Designing a minibinder against the protein component of ribonuclease P

How does a small protein grip a surface crowded with positive charge? The site on this target, the protein component of ribonuclease P from Pseudomonadota, mixes arginines and lysines with nonpolar side chains. A binder has to accommodate both, and water competes for every polar contact it makes.

The target sequence is MPIIERLKVRSDFLRVAATRKRWATPGLVLQVAKTPDEISDDGIIRVGFTASKKVGDAVTRNRARRRLREAVRQVMPAHATPGRDFVVIARANTVRRSYSDLITDLESALQKLDVWDNMNSPASGTEAAQ

The starting binder, a 64-residue helical minibinder, is QEEEEEFKKLIKEAYRFLIKLLESDSSKKEYVIKILKEIRSGEADLEDLENIIDILQEDEFEVD

Computed backbone of the complex, before any changes:
């Protein structure tokens, strides 16, 4: 199971954005890049959170980021491809969208960007021999 | 029309921000120039521009 670490510095966010590998959903935008080789680990993903200015004031943007962090914790340990940096961007309706819809948004974005694994558990992975 | 006004506003914000970065000799100006070139060539869009400007203007990043 991959460990989730946080992206916190501007240069990491700029690097991920520069790939232009992104998928927009009604409740979020997901960006992805390969984790730099110097710090890459097949058991780790790194996730950063941002909010567009259109989301609102600082309180509203923080609430939106919290909702996205919750969705990430629910979905990414089991399904996100390891060795990747992700940025999850809040949109104007992130705070009003239902949690189940945010989960569906995140799942679809991971699939569209081809970074969705059906199961990250090594014990379950033996079934993939099929 | 409203889309055109949003476009003009975003472009004006980008120009003002770029001038500020040039006056300060900030390495951030390279990111703005790059995204504007990519938009001109059709490789990026205005959402990419907005994203880059948001990242460059955000003050809550850690220094680590």

All structures and binding effects here come from computation, and none has been measured. Each trial edits the best design so far, called the parent. Edited positions always belong to the binder.

Now, when it comes to A44Q/D54E, predicted binding gets much worse. In the parent, loop residue A44 grazes target R20, and D54 in helix 3 brushes target S52 and K53. Both replacements are longer, but the variant cannot be placed reliably, so there are no new contacts to explain the loss. The starting design remains the parent.

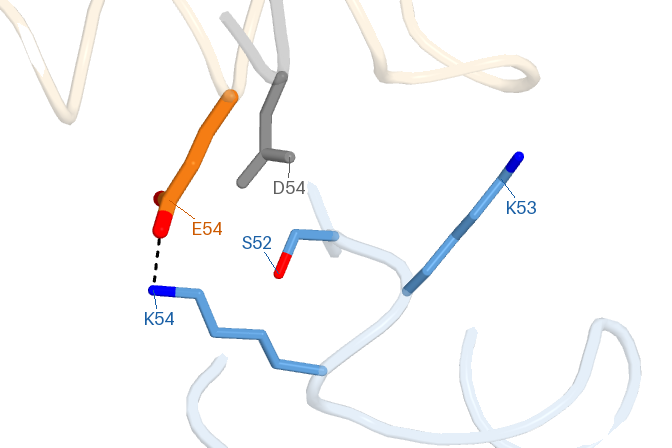
D54E beside target S52, K53 and K54, with the old side chain gray, the new one orange and the target's residues blue. These views use one predicted model apiece and draw its polar contacts as dashes; the description keeps to bonds found in a majority of the models.

The verdict on Y31F/E47G/D48Y/E62M is reduced predicted binding. E47 and D48 in helix 3 give up their salt bridges to target R22, and binder D45 loses its bridge too. The tyrosine at 48 lies against target A18 and R20, F31 adds target A18, and M62 loses a backbone hydrogen bond to target K8. The added packing probably cannot pay for stripping the acids from R22.

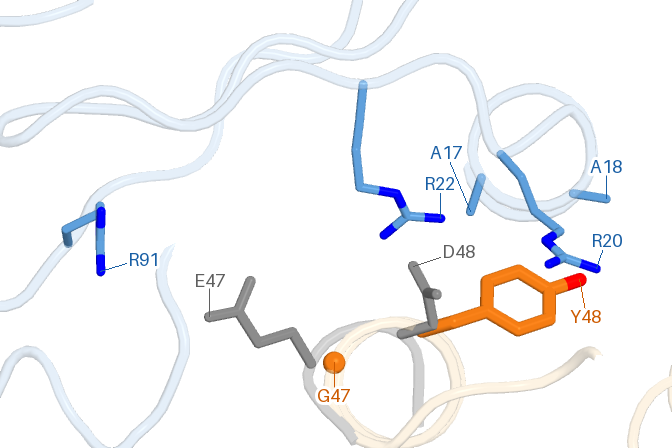
D48Y and E47G near target A18, R20 and R22.

The model says K28S/E38Q/A44L/N51I greatly strengthens the interface. Serine at 28, in helix 2, removes a positive charge from beside target R10. Q38 trades a salt bridge with target R20 for a hydrogen bond to the backbone of target A18, while L44 now rests against R20. In helix 3, I51 exchanges a hydrogen bond with target Q31 for nonpolar contact with target I89. Less repulsion and more buried hydrocarbon are plausible reasons, though no edit can be credited alone. This becomes the parent.

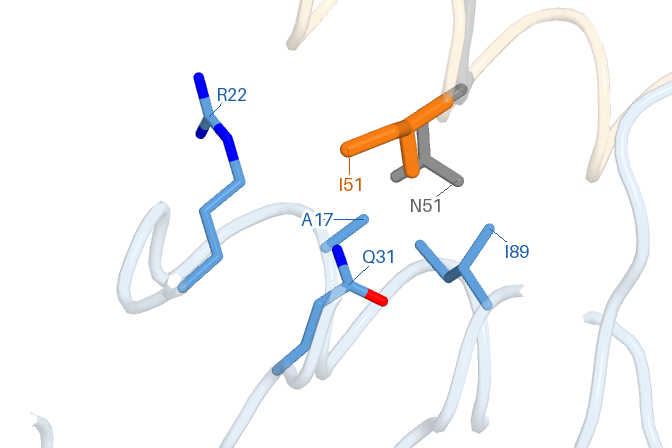
N51I among target A17, R22, Q31 and I89.

With S28Y/D48E/L56I/E58L, binding is expected to fall far below the parent's. Y28 hydrogen-bonds to target R10 and E48 keeps the bridges to target R20 and R22. However, I56 loses the leucine's contact with target L14, L58 loses a salt bridge to target R65, and binder L21 leaves R10. Those losses may outweigh the tyrosine's gain.

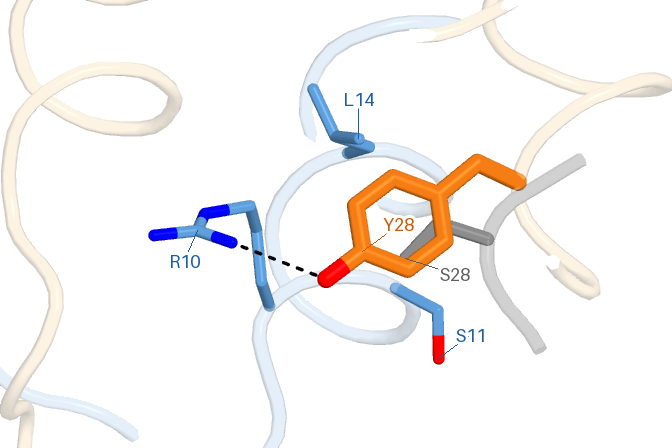
S28Y beside target R10, S11 and L14.

For E47M/V63E, predicted binding stays about where it was. Methionine gives up the salt bridge to target R22 but lies along that arginine and reaches target A24, apparently a fair exchange. Position 63, in the tail, goes from marginal contact to nothing lasting. Neither edit is kept.

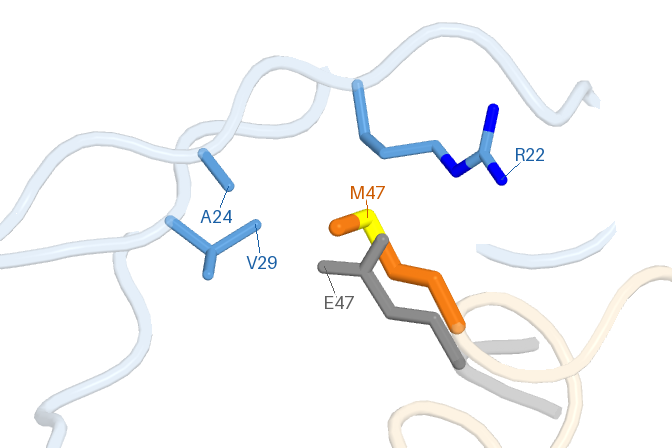
E47M near target R22, A24 and V29.

The computed verdict on F61R/E62D is weaker binding. In the tail, F61 lies against target K8, R10 and F13; arginine forfeits that packing and sets a like charge beside R10. D62 loses touch with target K8. Binder I55 and L56 also lose their backbone hydrogen bonds to R10, suggesting that the disturbance spreads into helix 3.

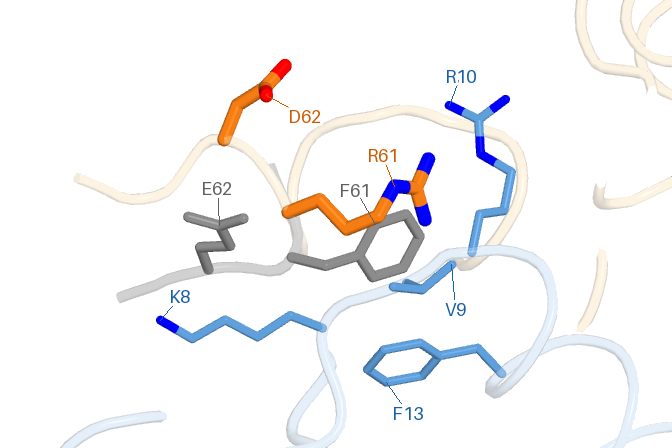
F61R and E62D near target K8, V9, R10 and F13.

In the model, S28H/Y31H/E47Y/Q57Y weakens the interface severely. H31 keeps target R15 but loses the tyrosine's contact with target L14, and Y47 replaces the salt bridge to target R22 with packing there and on target A24 and V29. H28 meets target S11, and Y57 meets target K53. Uncovering L14 may matter, but these contacts do not explain so large a drop.

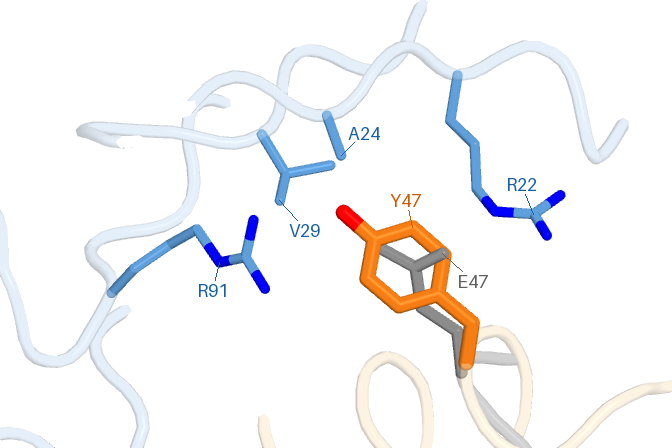
E47Y beside target R22, A24, V29 and R91.

Once E43D/F61M is introduced, binding is expected to decrease. Loop residue 43 hydrogen-bonds to target R20 through its backbone with either acid. M61 keeps target F13 but loses K8 and R10, so the likelier cause is that a slender methionine covers less of this patch than a ring does.

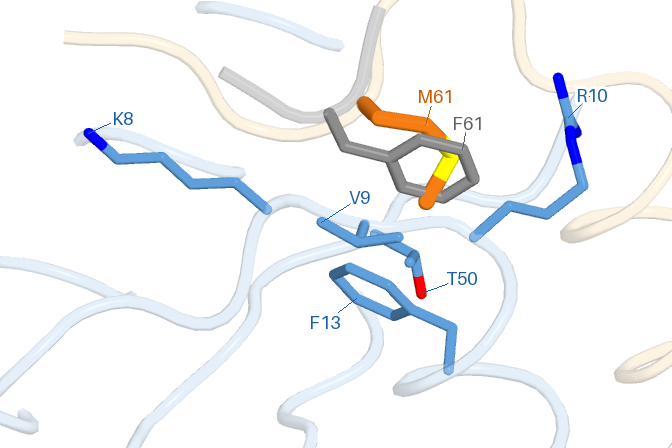
F61M near target K8, R10 and F13.

When it comes to K34Q/E50A/I55F/Q57F, predicted binding gets far worse. The edits remove the acid paired with target K54, enlarge the residue seated on target F13 and L14, and alter the neighbors of target A18 and K53. No trustworthy arrangement emerges, so the cause cannot be located.

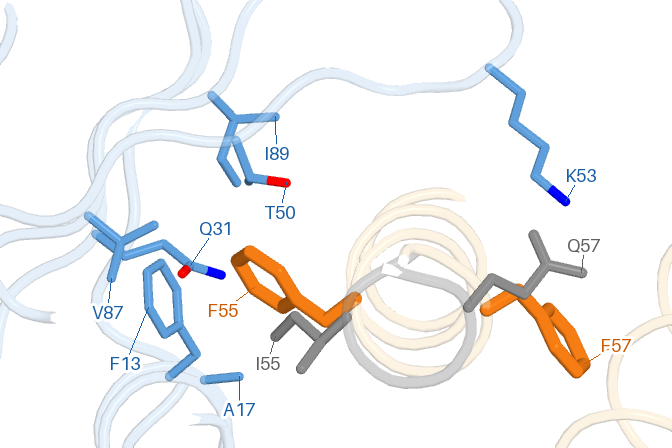
I55F and Q57F with target F13, A17, K53 and I89.

The verdict on Y31R/Q38T/D48E/I55W is sharply reduced predicted binding. Again the binder's placement is uncertain. Arginine at 31 would bring positive charge toward target R15, threonine might not reach the backbone of target A18, and tryptophan could crowd target F13 and L14. E48 keeps its charge. These are only inferences from the parent.

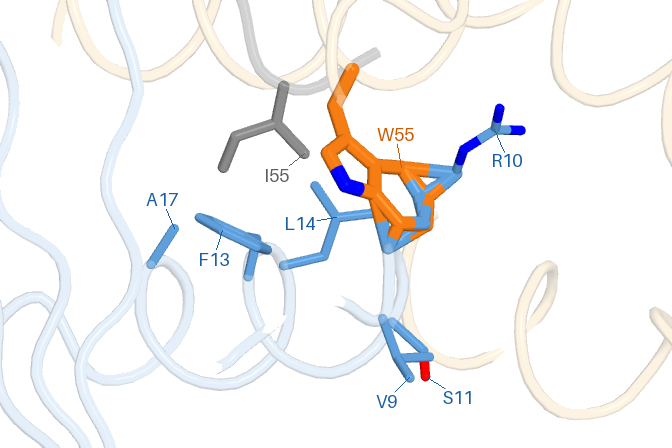
I55W near target R10, F13, L14 and A17.

The model has E43Y/L44E/I51V/L56E weakening the interface drastically, with no dependable complex to inspect. Besides changing both loop residues at target R20, the edits shorten the side chain against target I89 and put a carboxylate where leucine met target L14. Lost nonpolar contact is a reasonable suspect.

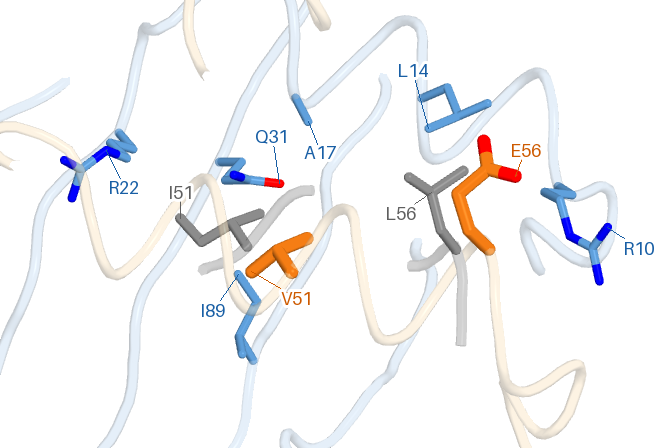
I51V and L56E with target R10, L14 and I89.

For the I35L/L56M variant, binding is expected to drop below the parent's. L35, in helix 2, keeps target L14 and adds A18. M56 moves from L14 onto target R10 and loses its backbone hydrogen bond there, as does binder E58. Even conservative swaps seem able to unsettle the end of helix 3.

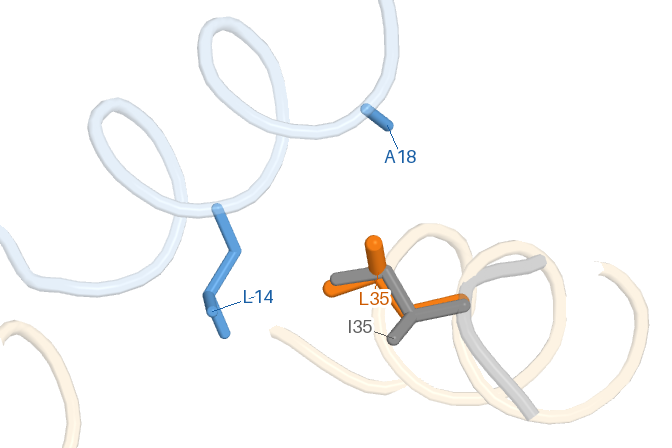
I35L beside target L14 and A18.

Turning to D54L/I55F, predicted binding gets worse. F55 reaches a broad patch including target A17, V87 and I89, but leaves L14, and L54 cannot keep the aspartate's hydrogen bond to target S52. Binder E50 loses its bridge to target K54, and L56 its hydrogen bond to target R10. The wider packing may come at the expense of these polar contacts.

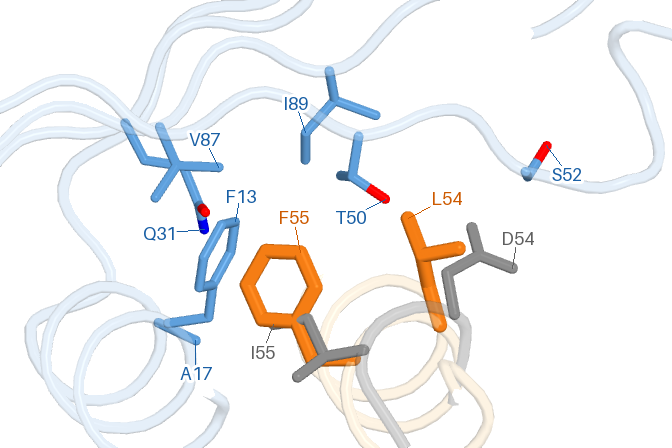
I55F and D54L among target F13, A17, T50, S52, V87 and I89.

The verdict on V32L/E47M is improved predicted binding. In helix 2, valine only grazes target L14, whereas the longer leucine settles against it. M47 lies along target R22 without the salt bridge. Binder D25 now pairs with target R10, S28 hydrogen-bonds to the backbone of target S11, and I35 shifts from L14 to A18. Since E47M was roughly neutral alongside V63E, V32L is the likelier contributor, though it is not tested alone. Both edits pass into the new parent.

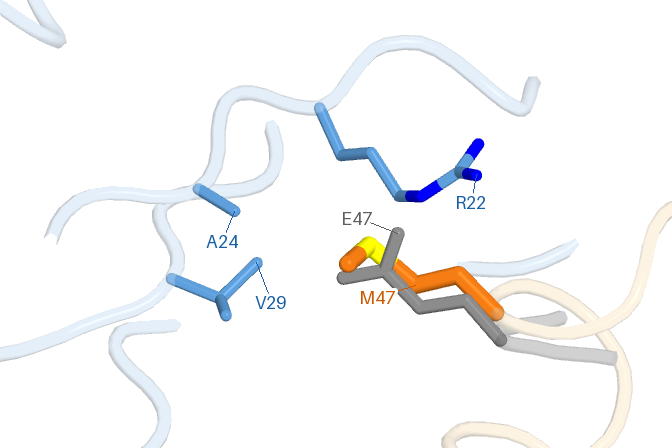
E47M with target R22, A24 and V29.

The model says L21F/K29R leaves the interface about as strong as before. In helix 1, phenylalanine leans on target R10 as leucine did, and position 29 makes no lasting contact either way. Gains at target L14 appear to offset losses at A18 and K53. The parent stays.

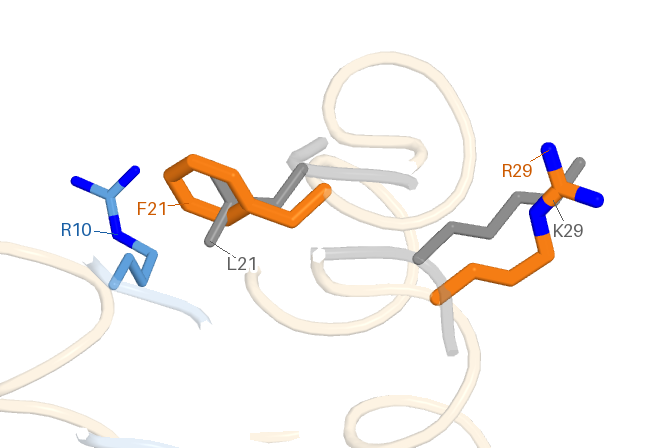
L21F and K29R, with target R10.

Once L21R/I35F/F61Q/E62Q is considered, binding is expected to decrease steeply. R21 replaces packing against target R10 with a like charge, and Q61 scarcely reaches the patch that phenylalanine covered. F35 spreads across target L14, A17 and A18, and Q62 finds target F49, but binder S28 and Q38 lose their hydrogen bonds to the target backbone. Repulsion and lost packing at R10 probably both count.

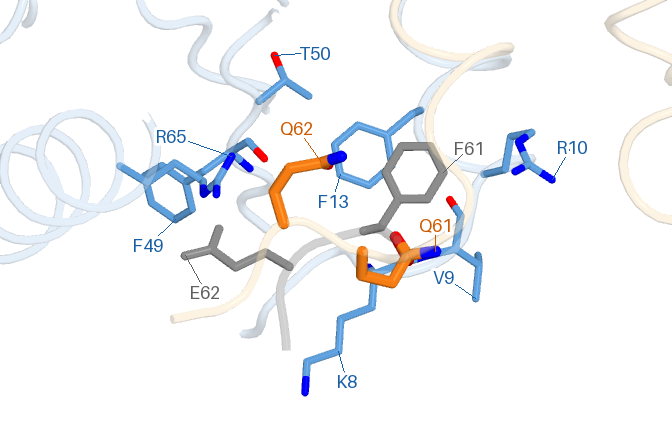
F61Q and E62Q near target K8, R10, F13 and F49.

As for L56Y/F61L, predicted binding gets much worse. L61 touches the same target residues as phenylalanine, but Y56 lies against target R10 and L14 without the backbone hydrogen bond to R10. The binder shifts, and its L21, D25 and S28 lose their hold on target R10 and S11. The bulkier tyrosine may be levering it aside.

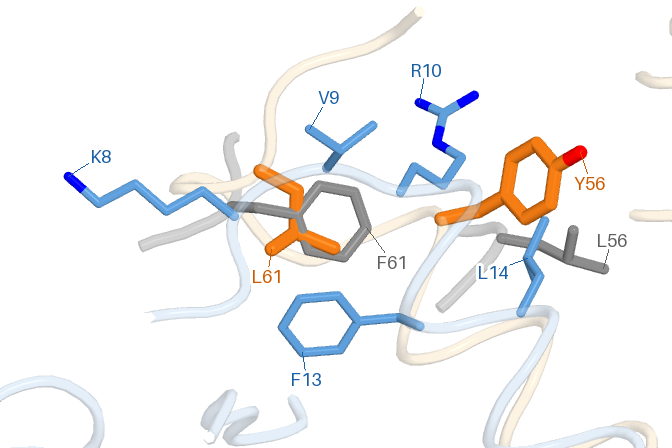
F61L and L56Y with target K8, R10, F13 and L14.

The computed verdict on Y31V/E62D is essentially unchanged binding. Valine retains target L14 and R15 and adds S11, so a ring seems dispensable at 31. D62, replacing a loosely engaged glutamate, forms salt bridges with target R6 and K8, perhaps balancing the contacts that binder D25 and S28 lose. The edits are not carried forward.

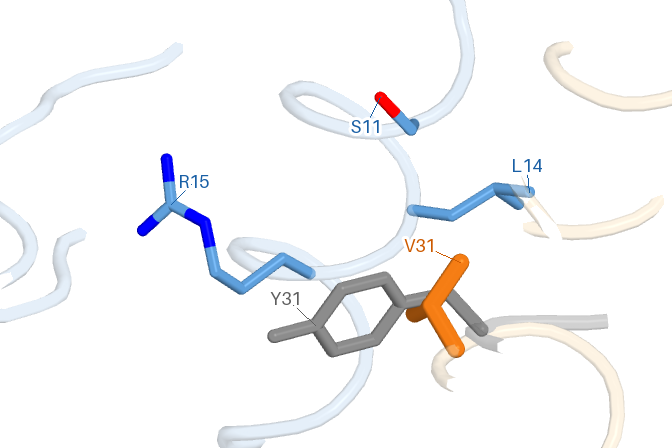
Y31V beside target S11, L14 and R15.

According to the model, L32V/E43R/M47Y/E58D greatly weakens the interface. V32 withdraws from target L14, and the D25 and S28 contacts that arrived with leucine disappear. Y47 leaves target R22 for A24. R43 and D58 keep their backbone hydrogen bonds, and D58 adds a bond to target T50, but R43 puts positive charge near target R20. The result fits a role for L32 without isolating it.

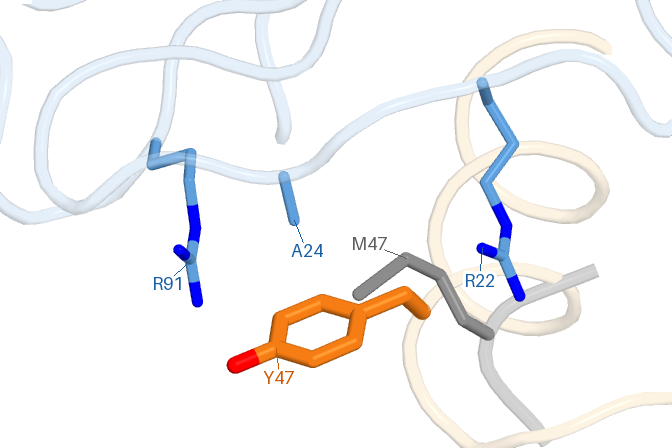
M47Y near target R22, A24 and R91.

The best design overall carries K28S/V32L/E38Q/A44L/E47M/N51I. Its predicted binding is far better than the starting design's, and its modelled interface is confident.

Its sequence is QEEEEEFKKLIKEAYRFLIKLLESDSSSKEYLIKILKQIRSGELDLMDLEIIIDILQEDEFEVD

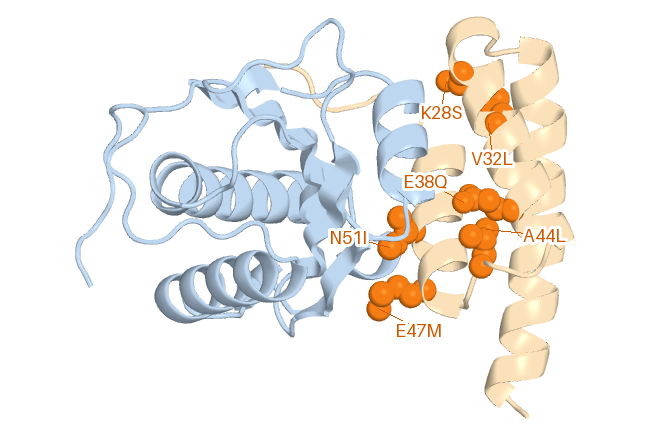
The final complex, with the target pale blue, the binder pale orange and the side chains that differ from the start as orange spheres.

The predictions favor a nonpolar center bordered by well-placed polar groups, although grouped edits leave individual preferences tentative. The center wants aliphatic side chains, with binder L32 on target L14, I51 on target I89 and I55 on target F13 and L14, plus tyrosine or valine at 31. Target R10 is best served by packing from binder L21 and F61, an acid at 25, and backbone hydrogen bonds from 55, 56 and 58. Target R20 and R22 suit a mixture of acids at 45 and 48 and hydrocarbon at 44 and 47. Neutral S28 and Q38 supply hydrogen bonds to the target backbone.

The predictions argue against positive charge beside target R10, removing the acids around target R22 together, and aromatic bulk at binder positions 47 and 55. Every variant that replaces L56 or F61 also fares worse, so both are best left alone.